# A helical minibinder on the β-sheet of a DUF3168 protein

An exposed β-sheet poses a mixed chemical problem. When aromatic and aliphatic side chains lie beside carboxylates, a binder must cover the nonpolar surface without stranding charged groups away from water. The target here, a DUF3168 domain-containing protein from Bacteroidaceae, presents such a face to a 63-residue helical minibinder.

Target sequence, possibly one domain of the protein: MNSTLKVFQFIKETLLGNEAISNKVAQHVFPISVLREVPLPYIIYNPSYTGKDDSKDGIFERSVTIDFYAFSDNMDGAIELISEIEKAFSNIEGTEYFPVSDSETESWSFSEEDKVYGGIITINLKTD

Starting binder sequence: MNLLKLQAELVFYVDFRRAAKKHGVSRKKARKIFEAFVEETKDEENVDILYKKYLAFKDEVFN

This is the structural model for those sequences.
């Protein structure tokens, strides 16, 4: 299994294996390349690899940046999903990934009339 | 309501925010600039056209 498929599988398993997340979104977690009509709330994710870094310690590591997009029919719901995503990816011991403590979050109100709210979290990981 | 458009806007914003960081533009300023794009394109419902408009906007801002 190539490294791209491994990271997509890891993200999906981490999201759906987290009870706080799966209780809210059920199976509605999708990579960004798969657009579909689903009821709110749901999560979209998009990983990207960056180059190797940090040869100073004699260890070469790859950086993975994951953008998560949470959509909800209320702002608190979007914020709660983002918070649970952050927690889920901070607790990944025993995997090949290591969290980096520089996550970025932001919330977005699309339309008060339509009751669609978004949250963004970018999480950075290292892997061997 | 067009959820595909809203999804696209947020994806474009994350791309724009990342480009802005590379050009030394703060996140607060980048968001304000991008919000102008959202307002300019509020009536555009075709995601393929919106994407082309976003690419032109991004190029205009950073090039």
């Amino acid at each position: 299994m190539n490294s791209t498929l491994k990271v997509f599988q890891f993200i999906k398993e981490t999201l759906l294996g987290n009870e706080a997340i799966s209780n809210k979104v059920a199976q509605h977690v999708f990579p960004i390349s798969v657009l579909r009509e689903v009821p709110l709330p749901y999560i979209i994710y998009n990983p990207s690899y960056t180059g190797k870094d940090d040869s100073k310690d004699g260890i070469f590591e790859r950086s993975v940046t994951i953008d998560f997009y949470a959509f909800s029919d209320n702002m608190d719901g979007a914020i709660e999903l983002i918070s649970e995503i952050e927690k889920a990816f901070s607790n990944i011991e025993g995997t090949e990934y290591f969290p980096v403590s520089d996550s970025e979050t932001e919330s977005w109100s699309f339309s008060e009339e339509d009751k669609v709210y978004g949250g963004i979290i970018t999480i950075n990981l290292k892997t061997d | 309501m067009n959820l595909l458009k809203l999804q696209a806007e947020l994806v474009f914003y994350v791309d724009f925010r990342r480009a802005a960081k590379k050009h030394g533009v703060s996140r607060k300023k980048a968001r304000k600039i991008f919000e102008a794009f959202v307002e300019e394109t509020k009536d555009e419902e075709n995601v393929d056209i919106l994407y082309k408009k976003y690419l032109a906007f991004k190029d205009e801002v950073f090039n």

All structures and effects described here come from computation, not experiment. Each variant is made from the working design, the best so far, and compared with it.

## The N-terminal loop and the start of helix 1

The first variant is N2H/L6Q. Binder N2, in the N-terminal loop, has no stable contact, while L6, in helix 1, rests against target F110 and V116. Against the target, the variant is predicted to perform far better than the starting design, and it becomes the working design. Q6 keeps the leucine's contacts and adds a hydrogen bond to target D114, which H2 grazes. Binder E9 also engages target W108 and F110, while the loop trades several contacts for one with target E37. An amide plausibly suits this border between nonpolar and acidic surface, although the two substitutions cannot be credited separately.

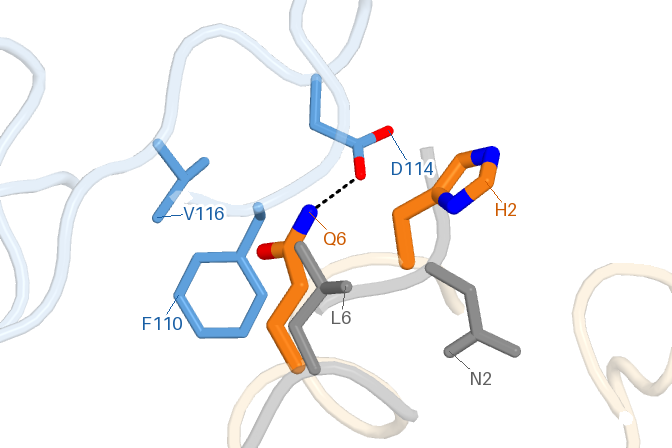
L6Q and N2H near target F110, D114 and V116, with old side chains in gray, new ones in orange and target residues in blue. Here and below, any dashes link polar atoms that lie close in one sampled model; the text goes by what most predictions agree on, which may be fewer bonds.

## Helix 2 and the strand bearing target E106 and W108

R27N/F34M changes two residues of helix 2. Binder R27 forms a salt bridge with target E106 and a hydrogen bond to the backbone of T105, and F34 lies against target W108. Here the prediction is much weaker binding, so the working design stays. No reliable binding arrangement emerges. Losing either the arginine's charge and reach or the aromatic contact could be responsible.

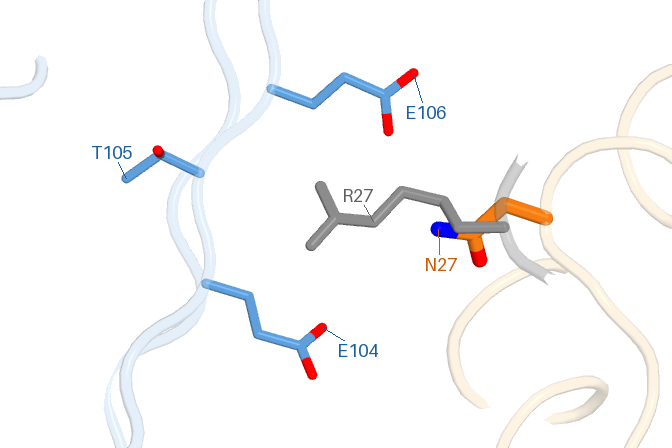
R27N beside target E104, T105 and E106.

R31L replaces a binder arginine that pairs with target E106, hydrogen-bonds to the backbone of S107 and lies along W108. The variant probably binds far worse, by the computation, and is set aside. It cannot be placed on the target with confidence. Leucine offers nonpolar surface but neither charge nor hydrogen-bond donors, which suggests that covering the tryptophan is only part of the arginine's job.

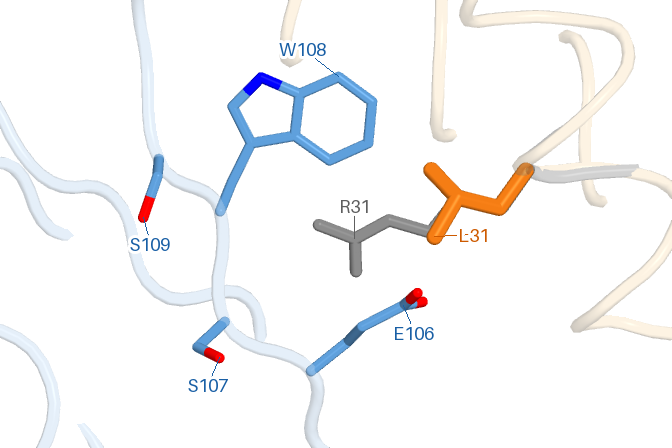
R31L, overlaid on the earlier design's pose, with target E106, S107, W108 and S109.

## Helix 1 and its neighbors across the sheet

Q6K replaces the binder glutamine that touches target F110 and V116 and hydrogen-bonds to D114. The computed result is weaker binding, and Q6 is retained. K6 keeps the nonpolar contacts and makes a salt bridge with D114, but binder E9 loses its hold on target W108 and F110. An exposed ion pair often gains little over solvation by water, and this one may not repay the loss nearby.

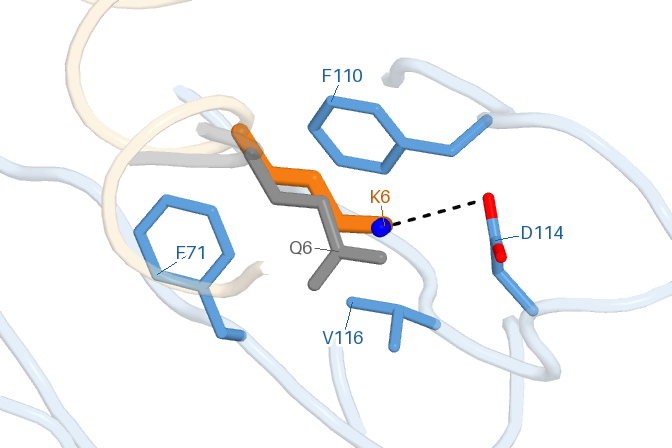
Q6K among target F71, F110, D114 and V116.

V11R/R31L combines the leucine at position 31 with a change to binder V11, which meets target I32 and Y69. With both introduced, binding is expected to weaken greatly, and neither is kept. The complex has no dependable geometry. Arginine looks awkward in a small nonpolar site, but R31L does as much unaided, so the effect of V11R is unknown.

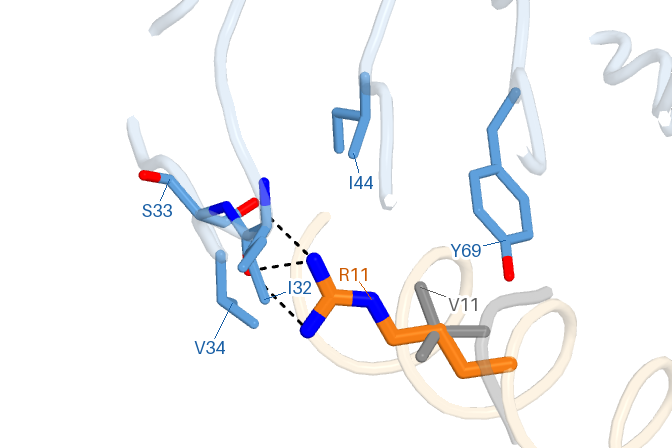
V11R near target I32, S33, V34, I44 and Y69.

M1Q/Y13M alters the binder's first residue, whose backbone hydrogen-bonds to target E37, and Y13, which lies against target E106, W108 and I120 and hydrogen-bonds to E106. The variant is predicted to perform far worse than the working design and is dropped. Its position on the target is uncertain. Y13M is the likelier cause, since methionine lacks both ring and hydroxyl whereas glutamine keeps the backbone, but it is not tested alone.

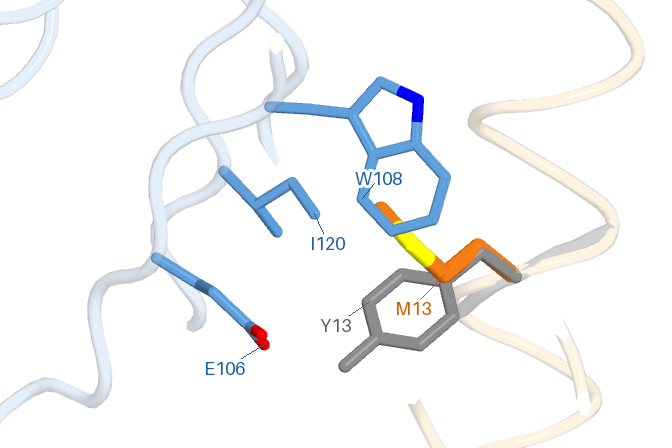
Y13M, superimposed on the earlier design's pose, with target E106, W108 and I120.

Q6L/L10I restores the leucine at position 6, in place of the hydrogen-bond partner of target D114, and changes binder L10, which nestles among target Y69, F71, W108, F110 and I120. The modelled verdict is much poorer binding, leaving the working design unchanged. I10 no longer reaches F71 or W108, L6 cannot make the hydrogen bond, and binder E9 again loses its contacts. Isoleucine branches closer to the backbone and may fill the aromatic patch less well, though the reversal at position 6 could account for much of the loss.

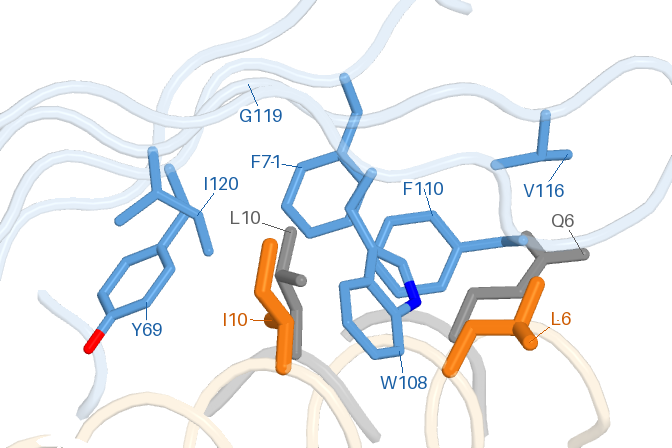
L10I and Q6L with target Y69, F71, W108, F110, V116, G119 and I120.

## Polar contacts with target D114, E106 and D67

Q6N/R31Y shortens the binder amide beside target D114 and puts a phenol in place of the arginine spanning target E106, S107 and W108. The model indicates that this variant probably binds far worse, and it is discarded. No convincing complex is obtained. Asparagine may fall short of D114, but losing the charge at position 31 could be explanation enough.

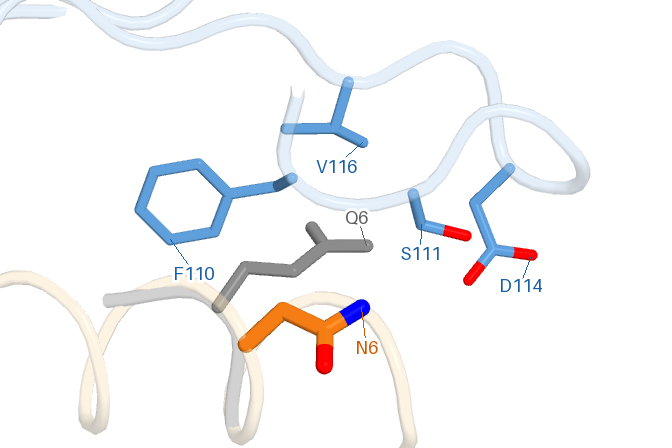
Q6N beside target F110, S111, D114 and V116.

R18L/R31Y pairs the same tyrosine with replacement of binder R18, the helix 1 residue that forms a salt bridge with target D67. The calculation gives much weaker binding, so both arginines remain. The binder shifts: L18 touches D67 and I120, Y31 finds no lasting partner, and Q6 leaves target F110 and V116. Removing two salt bridges probably loosens the register of the helices on the sheet, though their shares cannot be separated.

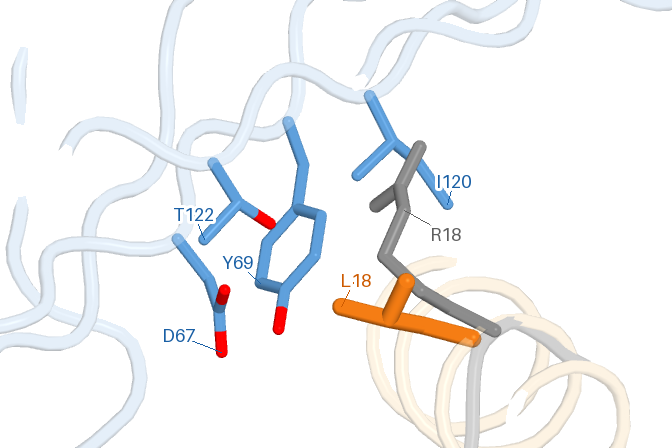
R18L with target D67, Y69, I120 and T122, the old binder overlaid on the new pose.

## The surface around target Y42 and Y69

Q7F/V11N exchanges polar and nonpolar character at two sites in helix 1. Binder Q7 hydrogen-bonds to target Y42 and touches L35, I44 and F71, while V11 meets target I32 and Y69. If the pair is introduced, binding is predicted to fall sharply, and it is not adopted. The model settles on no trustworthy placement. Phenylalanine forfeits the hydrogen bond and asparagine brings an amide onto nonpolar surface, either of which may be costly.

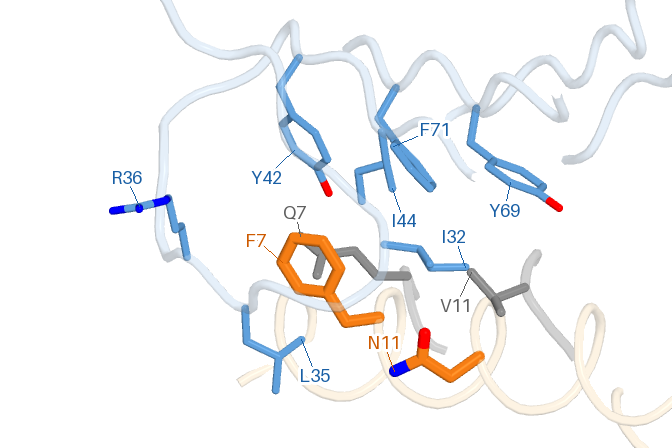
Q7F and V11N with target I32, L35, R36, Y42, I44, Y69 and F71.

Q7H/V14T changes the same glutamine and binder V14, which sits against target Y69 and I120. Against the target, its predicted performance is far below that of the working design, which stands. H7 preserves the hydrogen bond to Y42 and the contacts with I44 and F71, but not L35. T14 hydrogen-bonds to Y69 and loses I120. These modest changes do not fully explain so large a drop, although burying the threonine hydroxyl may contribute.

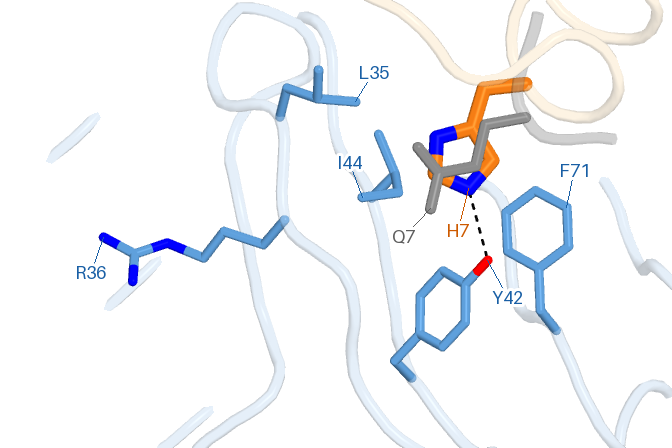
Q7H near target L35, R36, Y42, I44 and F71.

## Binder position 31 and target W108

H2L/R31F replaces the binder histidine that brushes target D114 and the arginine that engages target E106, S107 and W108. The prediction comes down to far weaker binding, and the pair is rejected. No well-defined complex results. Phenylalanine could in principle stack with the tryptophan, but cannot supply the arginine's polar bonds. Any contribution from H2L is unresolved.

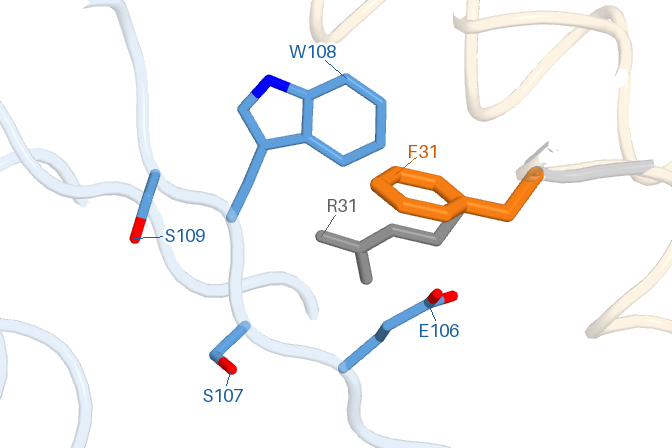
R31F, laid over the earlier design's pose, with target E106, S107, W108 and S109.

R31Q replaces that arginine alone, with a side chain that is neutral but still donates hydrogen bonds. As modelled, it probably binds much worse, and R31 stays. Q31 makes no persistent contact, and the binder moves, separating Q6 from target F110 and V116 and Q7 from I44. Together with R31L, this suggests that neither nonpolar bulk nor polarity is sufficient: the site seems to call for arginine's combination of length, charge and a flat guanidinium group.

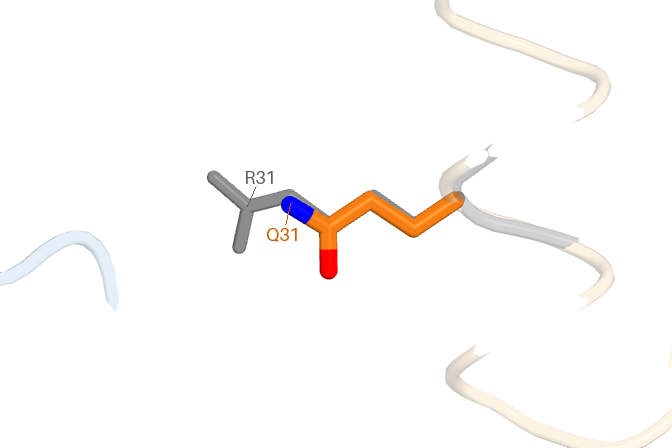
R31Q with the old binder laid onto the new pose, where no target residue is near enough to be drawn.

## The target loop from L35 to E37

M1V changes the binder's first residue, which reaches target E37 through a backbone hydrogen bond. Computed binding is essentially unaltered, and the working design keeps M1. V1 only skims E37, while binder L4 picks up target L35. The chain end probably contributes little.

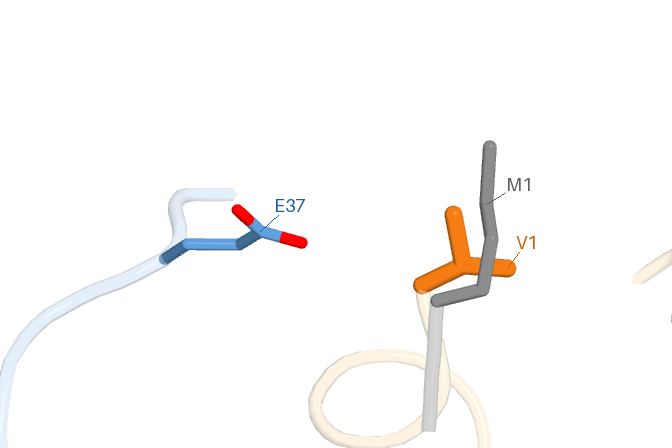
M1V beside target E37.

L4T changes a binder loop residue that has only a glancing contact with target L35. With it introduced, binding is expected to improve, and the variant becomes the working design. T4 lies against target E37, while binder L3 releases E37 and Q6 releases target V116. A small polar side chain may suit this charged loop better than a poorly buried leucine, although no new hydrogen bond accounts for the gain.

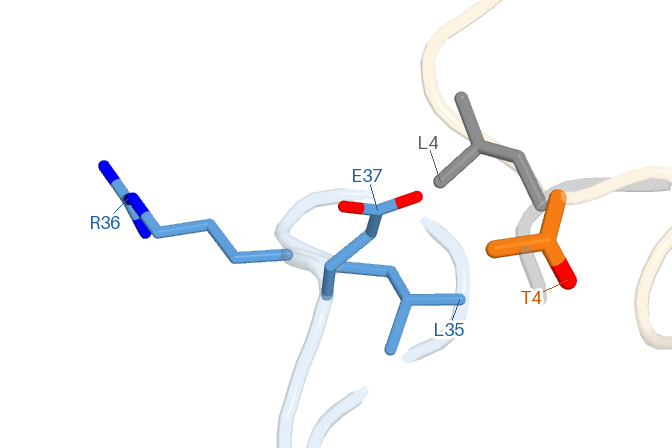
L4T near target L35, R36 and E37.

Q7E/K29R adds a negative charge at the binder position that hydrogen-bonds to target Y42 and touches I44 and F71, and exchanges K29, a helix 2 residue without stable target contact. The variant is predicted to perform better than the working design and replaces it. E7 retains the glutamine's contacts and adds a salt bridge with target R36. Binder H2 also reaches target L35, while V11 loses I32. Since R29 still has no steady partner, the likelier source of the gain is glutamate, which adds charge while preserving shape, but no variant isolates it.

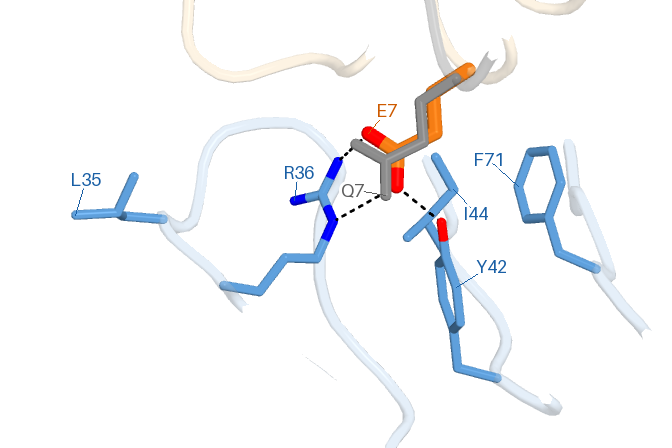
Q7E with target L35, R36, Y42, I44 and F71.

## The interface as a whole

The best design overall carries N2H/L4T/Q6 changes in its opening residues (N2H, L4T and L6Q), together with Q7E/K29R. Its interface is modelled with confidence, and its predicted binding is far better than that of the starting design.

Final binder sequence: MHLTKQEAELVFYVDFRRAAKKHGVSRKRARKIFEAFVEETKDEENVDILYKKYLAFKDEVFN

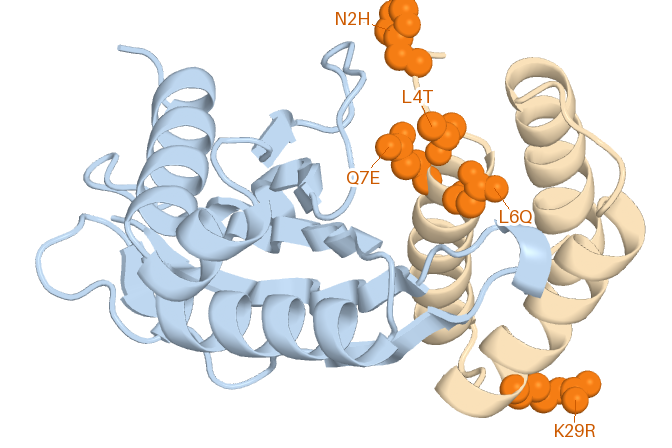
The final complex, with the target in pale blue, the binder in pale orange and side chains that differ from the start as orange spheres.

The predictions favor a closely fitted nonpolar center with complementary charges around it. Binder L10, V11 and V14 cover the patch around target Y69, F71 and I120, while Y13, F34 and E9 meet target W108. The evidence for L10, V11, Y13, V14 and F34 comes from contacts and paired substitutions, so their individual weights are uncertain.

Along the acidic side, the predictions favor long cationic side chains: binder R17, R18 and K21 pair with target E104, E106 and D67, and R27 reaches the backbone of T105. The clearest preference is for arginine at position 31, which joins target E106, S107 and W108. Toward the other end, the favored residues are glutamate at position 7, facing target R36 and Y42, threonine at 4, and glutamine at 6, although the final model retains only that glutamine's contact with target F110.

The computed results argue against neutral replacements for R31 and, more tentatively, against reshaping the nonpolar center or making it polar. They also caution against adding a salt bridge, as lysine does at position 6, at the expense of neighboring contacts.